Side-chain swaps in a minibinder against ribosome-recycling factor

The starting design is a 93-residue minibinder that lays two helices against ribosome-recycling factor from Roseobacter denitrificans. Its structures and the direction of every binding change come from computation, with no measurement to confirm them.

Target sequence: MSEDFMLDTDDIERRMDGAISSLKTEFASLRTGRASASMLEPVMVDAYGQRTPINQVGTVNVPEPRMVTINVWDKGLVGKVEKAIRESGLGINPQLNGTIIMLPIPELNEERRRELSKVAGQYAEHARVSIRNIRRDGMDQIKKAKADGLSEDDQKLWEGEVQEITDRYIKGIDDQLATKQAEIMQV

Starting binder sequence: SEEERSRLIELMFENLARTRHILRAMFRRGLISQKEARAGYRRLSDIYQAFMEALEEGDLERARELVEEARRFLIEKAAEYARKAREHGLPIQ

Co-folded model of the target and the binder:
Amino acid sequence: MSEDFMLDTDDIERRMDGAISSLKTEFASLRTGRASASMLEPVMVDAYGQRTPINQVGTVNVPEPRMVTINVWDKGLVGKVEKAIRESGLGINPQLNGTIIMLPIPELNEERRRELSKVAGQYAEHARVSIRNIRRDGMDQIKKAKADGLSEDDQKLWEGEVQEITDRYIKGIDDQLATKQAEIMQV
Amino acid sequence: SEEERSRLIELMFENLARTRHILRAMFRRGLISQKEARAGYRRLSDIYQAFMEALEEGDLERARELVEEARRFLIEKAAEYARKAREHGLPIQ
């Protein structure tokens, strides 16, 4: 029984991947002063009676850190693309130049940057708590196996594996937080 | 350098995770015994412990050697998995 025990580390990793995915979603929700093409992903344009993503009606570029441009392929759609962006809730005022729509992204003031950096830290801590809970569940499985006759050497082996996986995911969270906070502060 | 230290940590974690996945997959498919799987996990644990010790001592040359040792072990287990899967008519997962 205990001799057949083998911790399902793939399951542990899948559950920890879920915490990372949630963190990425939370970080994406933080508005920063840096332009990215992904800002436009939720924006849909009424193109020929269909709701159409912007990247299917124009070329999206990021020529500068605080500028997004859209080169709209069909001149007749420029007004509809501009309208979709104005109505998107992104807080961006499009500027038209022929078939090119320029989207200047305002620079965040220092107070707002500090606020967003603090929120990013809170999101990272929520992710770390999730990782630690998954670690605890893994340790509990090993503890139950020990009670059922798992050897002390095998207990230490599996505890080491859980800790190694945990270390990897915590480092991943720390790296993502550092990247996001640098983006917010533009250092 | 701190950049090299961070890169070695990433490479080590990748090598360990991929190898662990292969050992688990082979075990679930009956291609290796539980004893064989645990021996593989023990080898990974020994490599990881030595790697962390090398990092604490600042011995980056030793850390690089251990990353390469983990990589060689990964290649060995991937080849074993591919061979055993073919012998049993199974796809690689």
């Amino acid at each position: 029984m205990s001799e057949d025990f083998m911790l399902d580390t793939d399951d542990i990793e899948r559950r920890m991947d879920g915490a990372i995915s949630s963190l990425k979603t939370e970080f994406a929700s933080l508005r920063t002063g840096r332009a990215s093409a992904s800002m436009l992903e939720p924006v849909m344009v009424d193109a020929y009676g269909q709701r159409t993503p912007i990247n299917q009606v124009g070329t999206v570029n990021v020529p500068e850190p605080r500028m997004v441009t859209i080169n709209v392929w069909d001149k007749g759609l420029v007004g509809k693309v501009e309208k979709a962006i104005r109505e998107s809730g992104l807080g961006i005022n499009p500027q038209l130049n022929g078939t090119i729509i320029m989207l200047p992204i305002p620079e965040l003031n220092e107070e707002r940057r500090r606020e967003l950096s603090k929120v990013a830290g809170q999101y990272a801590e929520h992710a770390r708590v999730s990782i630690r809970n998954i670690r605890r569940d893994g340790m509990d499985q090993i503890k139950k196996a020990k009670a059922d006759g798992l050897s002390e050497d095998d207990q230490k082996l599996w505890e080491g594996e859980v800790q190694e996986i945990t270390d990897r995911y915590i480092k991943g969270i720390d790296d993502q937080l550092a990247t996001k906070q640098a983006e917010i502060m533009q250092v | 350098s701190e950049e090299e230290r961070s890169r070695l940590i990433e490479l080590m974690f990748e090598n360990l995770a991929r190898t662990r996945h292969i050992l688990r997959a082979m075990f679930r498919r009956g291609l290796i015994s539980q004893k064989e799987a645990r021996a593989g996990y023990r080898r990974l644990s020994d490599i990881y412990q030595a790697f962390m010790e090398a990092l604490e001592e600042g011995d980056l040359e030793r850390a690089r050697e251990l990353v390469e040792e983990a990589r060689r072990f990964l290649i060995e287990k991937a080849a074993e998995y591919a061979r055993k899967a073919r012998e049993h008519g199974l796809p690689i997962q």

The site is largely acidic and combines the target's N-terminal segment with a helical stretch from Asp153 to Asp175. On the binder's first helix, Phe13 rests against target Asp167, Arg168 and Lys171, while Arg20 forms salt bridges with target Glu13, Glu161 and Glu164. On its second helix, Tyr41 lies against target Met6, Leu157, Trp158 and Glu161. Every swap is in the binder, and each mutant is compared with the baseline, the best design up to that point.

The first mutant, p.Gln34Arg in the second helix, leaves predicted affinity about the same. Gln34 already hydrogen-bonds to the backbone of target Glu3 and Asp4. Arginine extends this to target Phe5 and adds a salt bridge with Asp4, but elsewhere binder Glu10 loses its bridge to target Lys171. The gains and the loss may cancel, and the baseline stays.

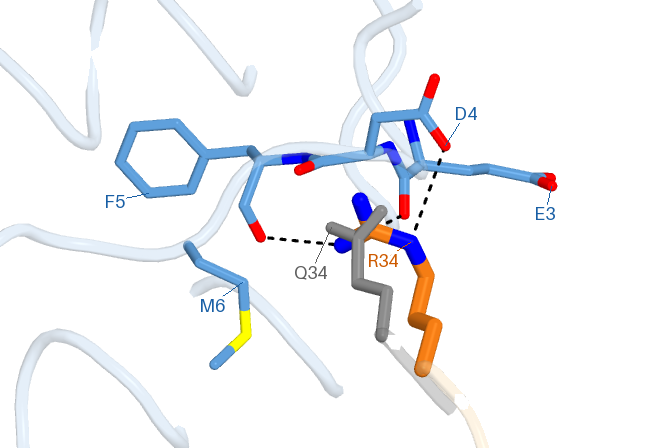
The p.Gln34Arg swap beside target Glu3, Asp4, Phe5 and Met6, with the old side chain gray, the new one orange and target residues blue. Throughout, dashed lines are the polar contacts of just the one model drawn; some don't hold up in repeat predictions, and the text doesn't count them.

In the first helix, p.Phe13Met is expected to hurt greatly. Phenylalanine packs against target Asp167, Arg168 and Lys171, whereas the methionine mutant cannot be placed reliably on the target. A flexible chain may be a poor substitute for a flat ring lying along these side chains. Phe13 stays.

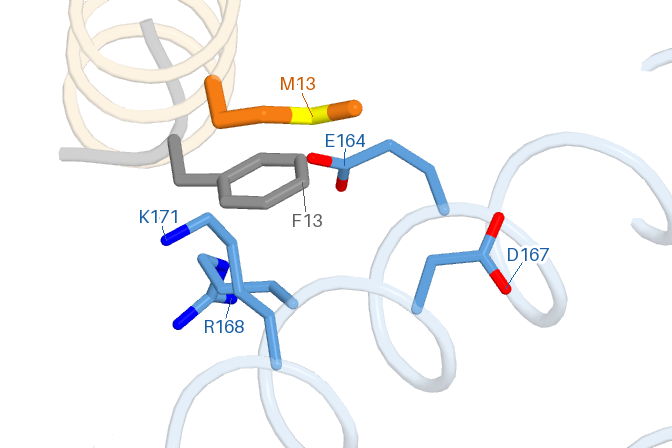
The p.Phe13Met swap with target Glu164, Asp167, Arg168 and Lys171.

With p.Arg20Phe, predicted affinity is far lower. Arginine pairs with target Glu13, Glu161 and Glu164 and touches Thr9 and Ile165. The mutant has no dependable bound arrangement to inspect, but phenylalanine cannot form salt bridges, and probably leaves this acidic cluster without a partner. The swap is dropped.

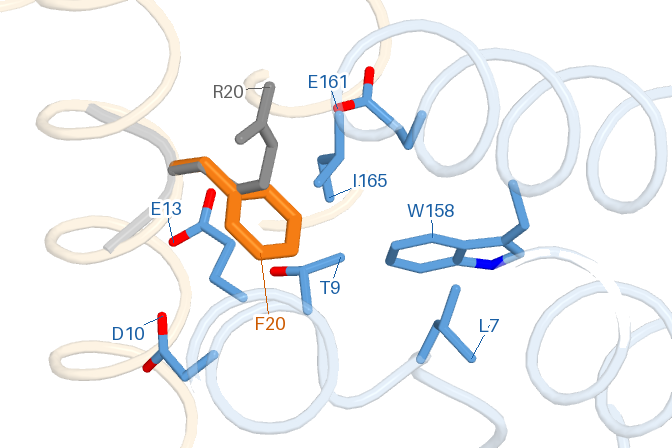
The p.Arg20Phe mutant overlaid on the baseline's pose, near target Thr9, Glu13, Glu161 and Ile165.

Combining p.Phe13Glu, p.Gln34Arg and p.Arg38Tyr is expected to give a much weaker binder. How it would dock is uncertain. It gives up the Phe13 ring and also Arg38, which bonds to the backbone of target Glu3 and pairs with Asp154. Since p.Gln34Arg alone is neutral, suspicion falls on the other swaps, although this mutant cannot separate them. The baseline is unchanged.

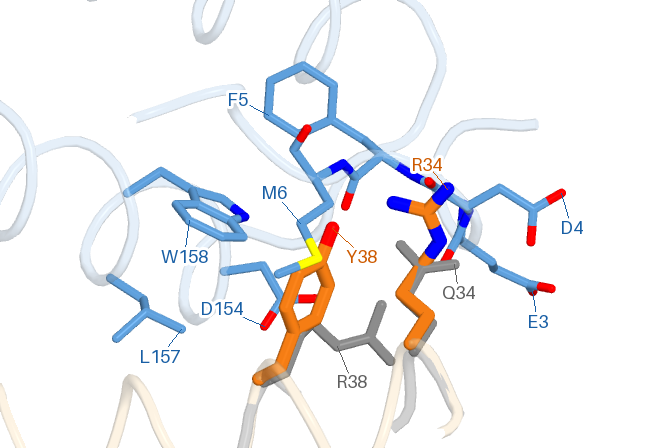
The p.Arg38Tyr and p.Gln34Arg swaps overlaid on the baseline's pose, near target Glu3, Asp4, Asp154 and Leu157.

The swap p.Phe13Leu is computed to be strongly unfavorable. With the ring gone from target Asp167, Arg168 and Lys171, the model again finds no convincing complex. Leucine and methionine are both hydrophobic, so greasiness alone seems insufficient here, and shape may matter more. Phenylalanine is retained.

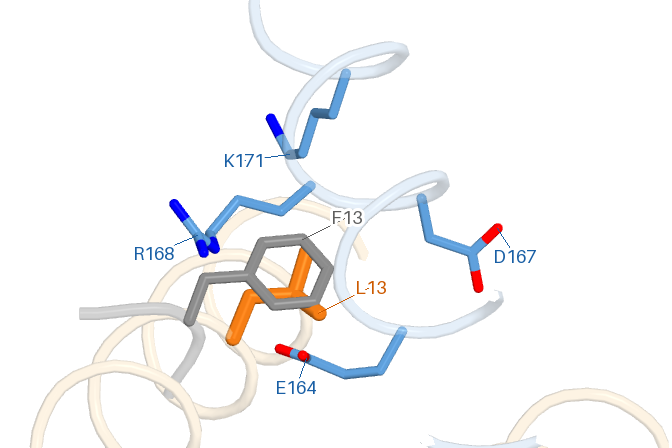
The p.Phe13Leu swap with target Glu164, Asp167, Arg168 and Lys171.

In the second helix, p.Ser45Ile comes out far ahead in the prediction. Serine only grazes target Leu157 and Glu161, while isoleucine packs against Gly160 and Glu161. Glycine has no side chain, so it plausibly leaves a hollow on the target helix that isoleucine fills. Binder Arg38 also gains contact with target Leu157, though binder Glu10 loses its salt bridge to target Lys171. This mutant becomes the baseline.

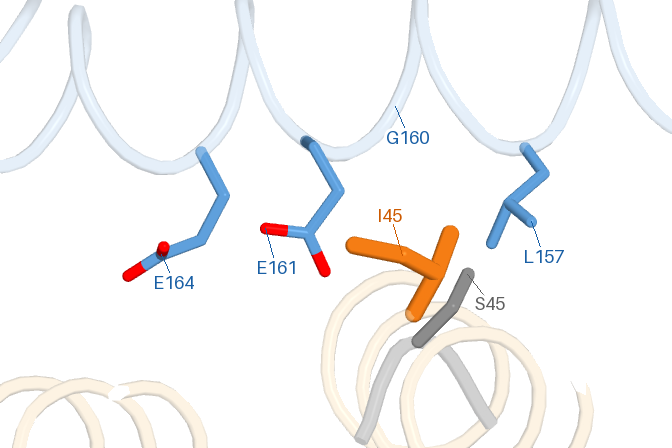
The p.Ser45Ile swap with target Leu157, Gly160, Glu161 and Glu164.

Back in the first helix, p.Ala17Trp is expected to make little difference. Alanine scarcely reaches target Arg168, and tryptophan lies against it. Meanwhile binder Arg24 loses its packing with target Asp10, and binder Arg42 its hydrogen bond to the backbone of target Asp153. The added bulk appears to trade contacts, and Ala17 stays.

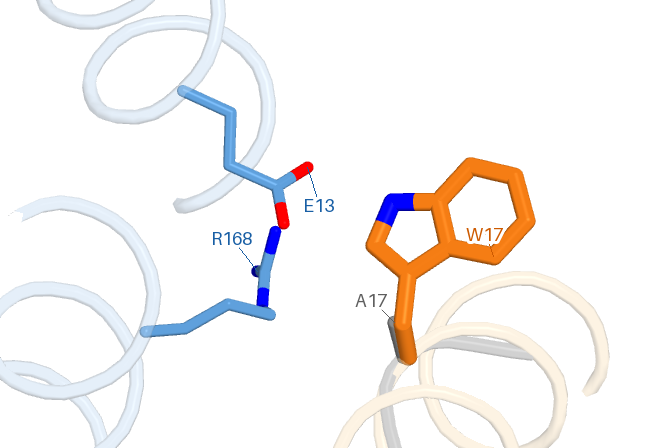
The p.Ala17Trp swap with target Glu13 and Arg168.

For p.Glu10Asn, also in the first helix, predicted affinity is higher. In the baseline, Glu10 has no salt bridge and sits near the similarly charged target Asp175. Neutral asparagine hydrogen-bonds to target Lys171, and binder Ser6 regains its own bond to that lysine. Removing repulsion while keeping a polar group is the likely benefit. Asn10 is carried forward with Ile45.

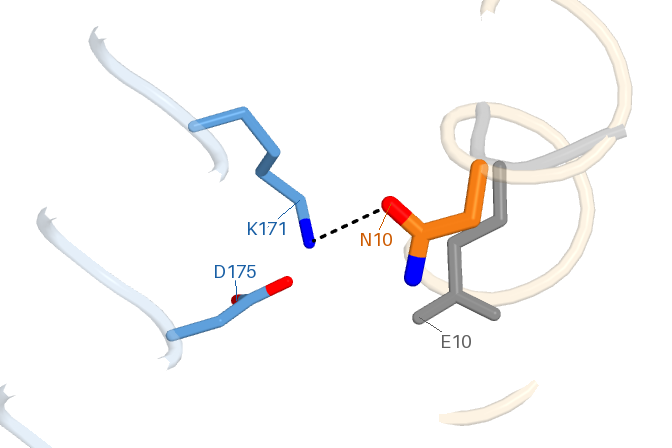
The p.Glu10Asn swap with target Lys171 and Asp175.

The swap p.Tyr41Phe is expected to help. Tyrosine touches target Met6, Leu157, Trp158 and Glu161. Phenylalanine, which lacks the hydroxyl, keeps only Trp158 and Glu161, and binder Arg20 loses its bridge to target Glu13. These contacts do not explain the gain, but Phe41 joins the baseline.

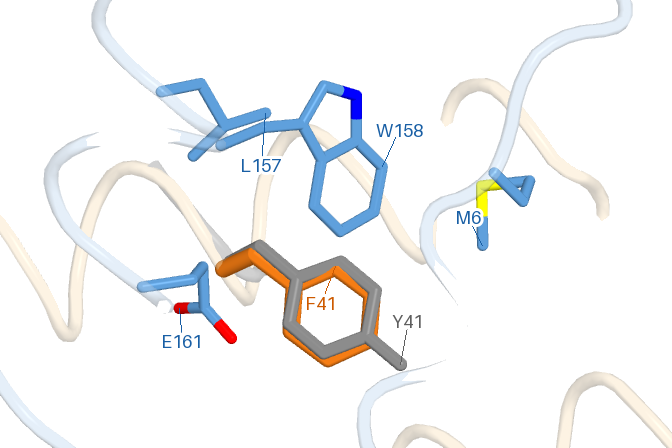
The p.Tyr41Phe swap with target Met6, Leu157, Trp158 and Glu161.

Together, p.Phe13His, p.Gln34Arg and p.Arg38Lys are computed to be favorable. His13 keeps a flat ring against target Asp167 and Arg168, gives up Lys171, and both touches and hydrogen-bonds to Glu164. Arg34 adds a salt bridge with target Asp4, and the backbone hydrogen bond shifts there from Glu3. Lys38 loses arginine's bonds to the backbone of target Glu3 and Phe5, but keeps the Asp154 bridge and the Leu157 contact while reaching Met6 and Trp158. Each change is chemically plausible, and none can be credited alone. All three enter the baseline.

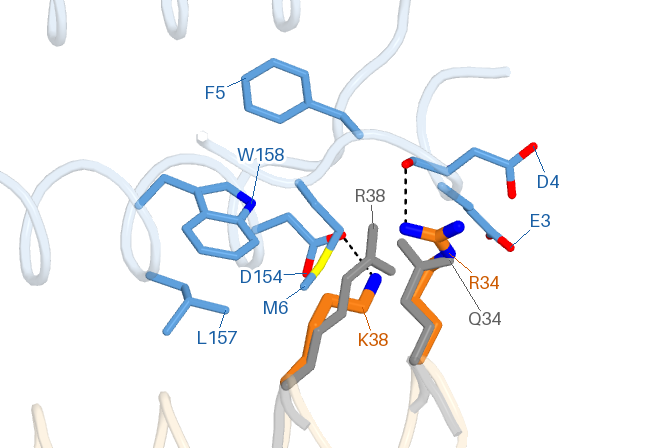
The p.Arg38Lys and p.Gln34Arg swaps with target Asp4, Met6, Asp154, Leu157 and Trp158.

The p.Ile45Thr mutant comes out about level in the prediction. Threonine keeps isoleucine's contact with target Gly160 and exchanges packing against Glu161 for a hydrogen bond to the backbone of Leu157. Both side chains branch close to the main chain, unlike serine, which may be what lets them cover this spot. Ile45 remains.

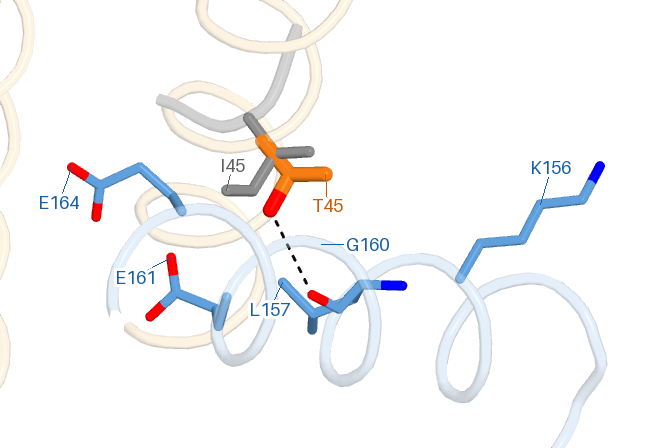
The p.Ile45Thr swap with target Leu157, Gly160 and Glu161.

With p.Arg28Lys in the first helix, predicted affinity is essentially unchanged. Arginine forms salt bridges with target Asp8 and Asp10, and lysine keeps the one to Asp10. Either positive side chain seems adequate here, and the baseline keeps Arg28.

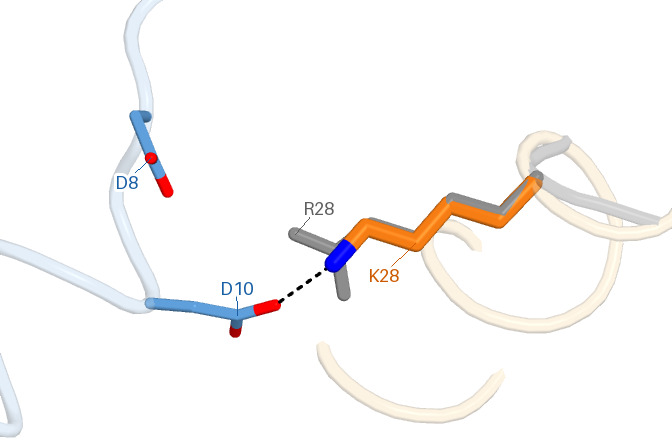
The p.Arg28Lys swap with target Asp8 and Asp10.

In the second helix, p.Tyr48His is expected to hurt. Tyrosine lies against target Glu164 and Asp167 and hydrogen-bonds to the latter, whereas histidine touches only Glu164. Packing is also lost between binder His13 and target Glu164, and between binder Lys38 and target Trp158. Histidine is probably too short to stand in for the tyrosine hydroxyl, and Tyr48 stays.

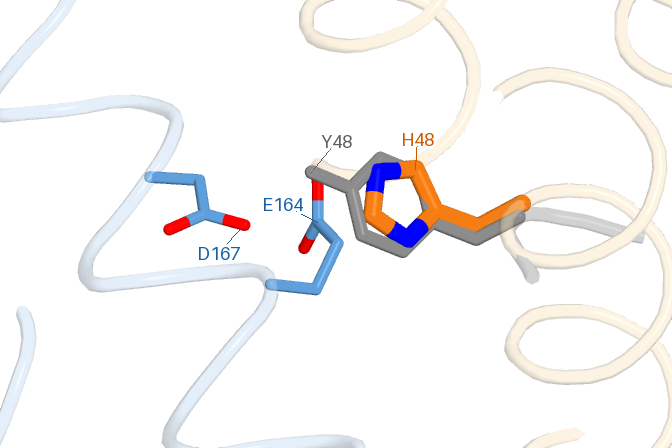
The p.Tyr48His swap with target Glu164 and Asp167.

The swap p.Phe41Tyr is computed to be roughly neutral. Both rings contact target Leu157, Trp158 and Glu161, and this time only phenylalanine reaches Met6. The earlier advantage of phenylalanine may therefore depend on its neighbors, which have since changed, and is weak grounds for a rule against the hydroxyl. Phe41 is kept.

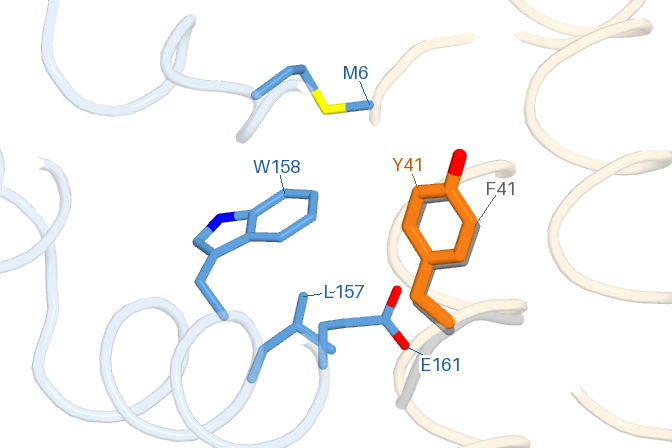
The p.Phe41Tyr swap with target Met6, Leu157, Trp158 and Glu161.

The p.Arg20Ile mutant comes out far behind in the prediction. In the baseline, arginine bridges to target Glu161 and Glu164 and leans on Ile165; with isoleucine, no trustworthy placement emerges. Aromatic and aliphatic replacements thus fare alike, suggesting that the long, positive side chain is needed despite the like charge of nearby target Arg168. Arg20 stays.

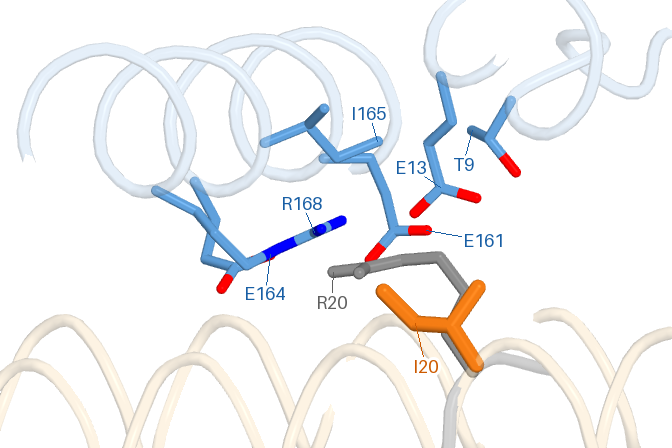
The p.Arg20Ile mutant overlaid on the baseline's pose, near target Glu161, Glu164, Ile165 and Arg168.

The p.His13Asp mutant is expected to be a much weaker binder. Aspartate still touches target Arg168, but loses the Asp167 contact and puts a negative charge beside Glu164, where histidine makes a hydrogen bond. Bonds from binder Ser6 to target Lys171 and from binder Asn10 to target Asp175 also disappear. Repulsion and the missing ring probably both contribute. His13 is retained.

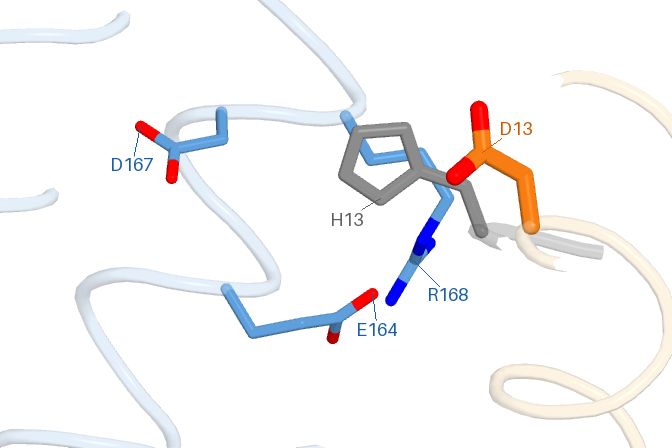
The p.His13Asp swap with target Glu164, Asp167 and Arg168.

For p.Arg24Lys in the first helix, predicted affinity hardly moves. Arginine bonds to the backbone of target Leu7 and pairs with Asp8 and Asp10. Lysine instead bonds to target Thr9 and pairs with Asp10 and Glu13. This acidic stretch appears to offer partners for either side chain, and Arg24 stays.

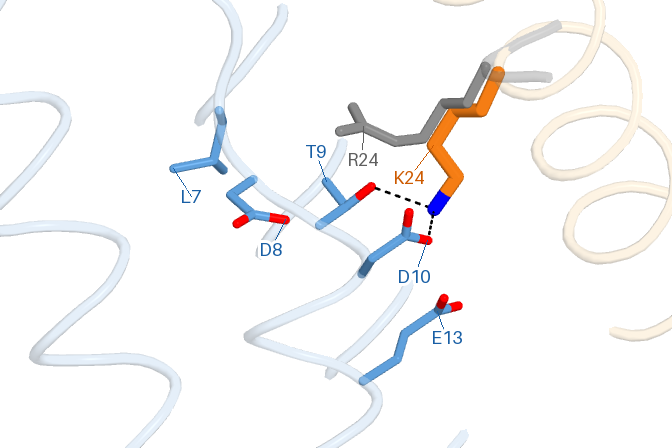
The p.Arg24Lys swap with target Leu7, Asp8, Thr9, Asp10 and Glu13.

The best design overall carries p.Glu10Asn, p.Phe13His, p.Gln34Arg, p.Arg38Lys, p.Tyr41Phe and p.Ser45Ile. It is expected to be a far stronger binder than the start, and its interface is modelled with confidence.

Final binder sequence: SEEERSRLINLMHENLARTRHILRAMFRRGLISRKEAKAGFRRLIDIYQAFMEALEEGDLERARELVEEARRFLIEKAAEYARKAREHGLPIQ

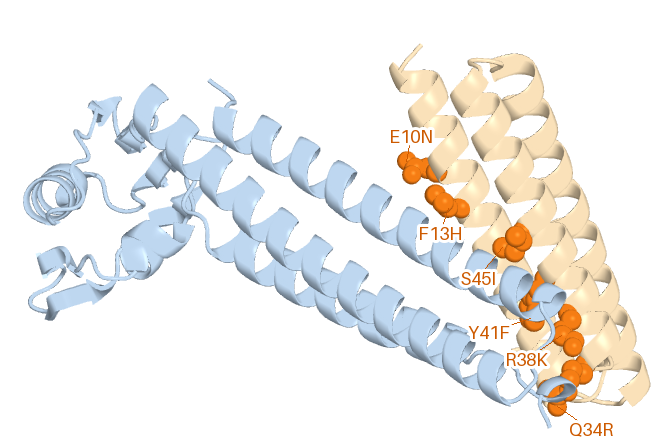
The whole final complex, with the target pale blue, the binder pale orange and the side chains that differ from the start as orange spheres.

Against this target, the predictions favor a binder that meets acidic side chains with positive ones and fits closely along the target helix. Binder positions 13, 20 and 45 show the largest effects. Position 20 calls for arginine facing target Glu161 and Glu164. Position 13 suits a flat ring against target Asp167 and Arg168, either phenylalanine or histidine, although histidine appears only alongside binder Arg34 and Lys38. Position 45 does best with isoleucine or threonine covering target Gly160.

Around these, the predictions favor tyrosine at binder position 48 to reach target Asp167, neutral asparagine at 10 near target Lys171 and Asp175, and a ring at 41 against target Trp158, where phenylalanine matches or beats tyrosine. Binder positions 24 and 28 each accept arginine or lysine, and the best design also places positive charges at 34 and 38, facing target Asp4 and Asp154. The binder choices to avoid, as computed, are hydrophobic replacements at 20, methionine or leucine at 13, acidic side chains at 10 or 13, serine at 45 and histidine at 48.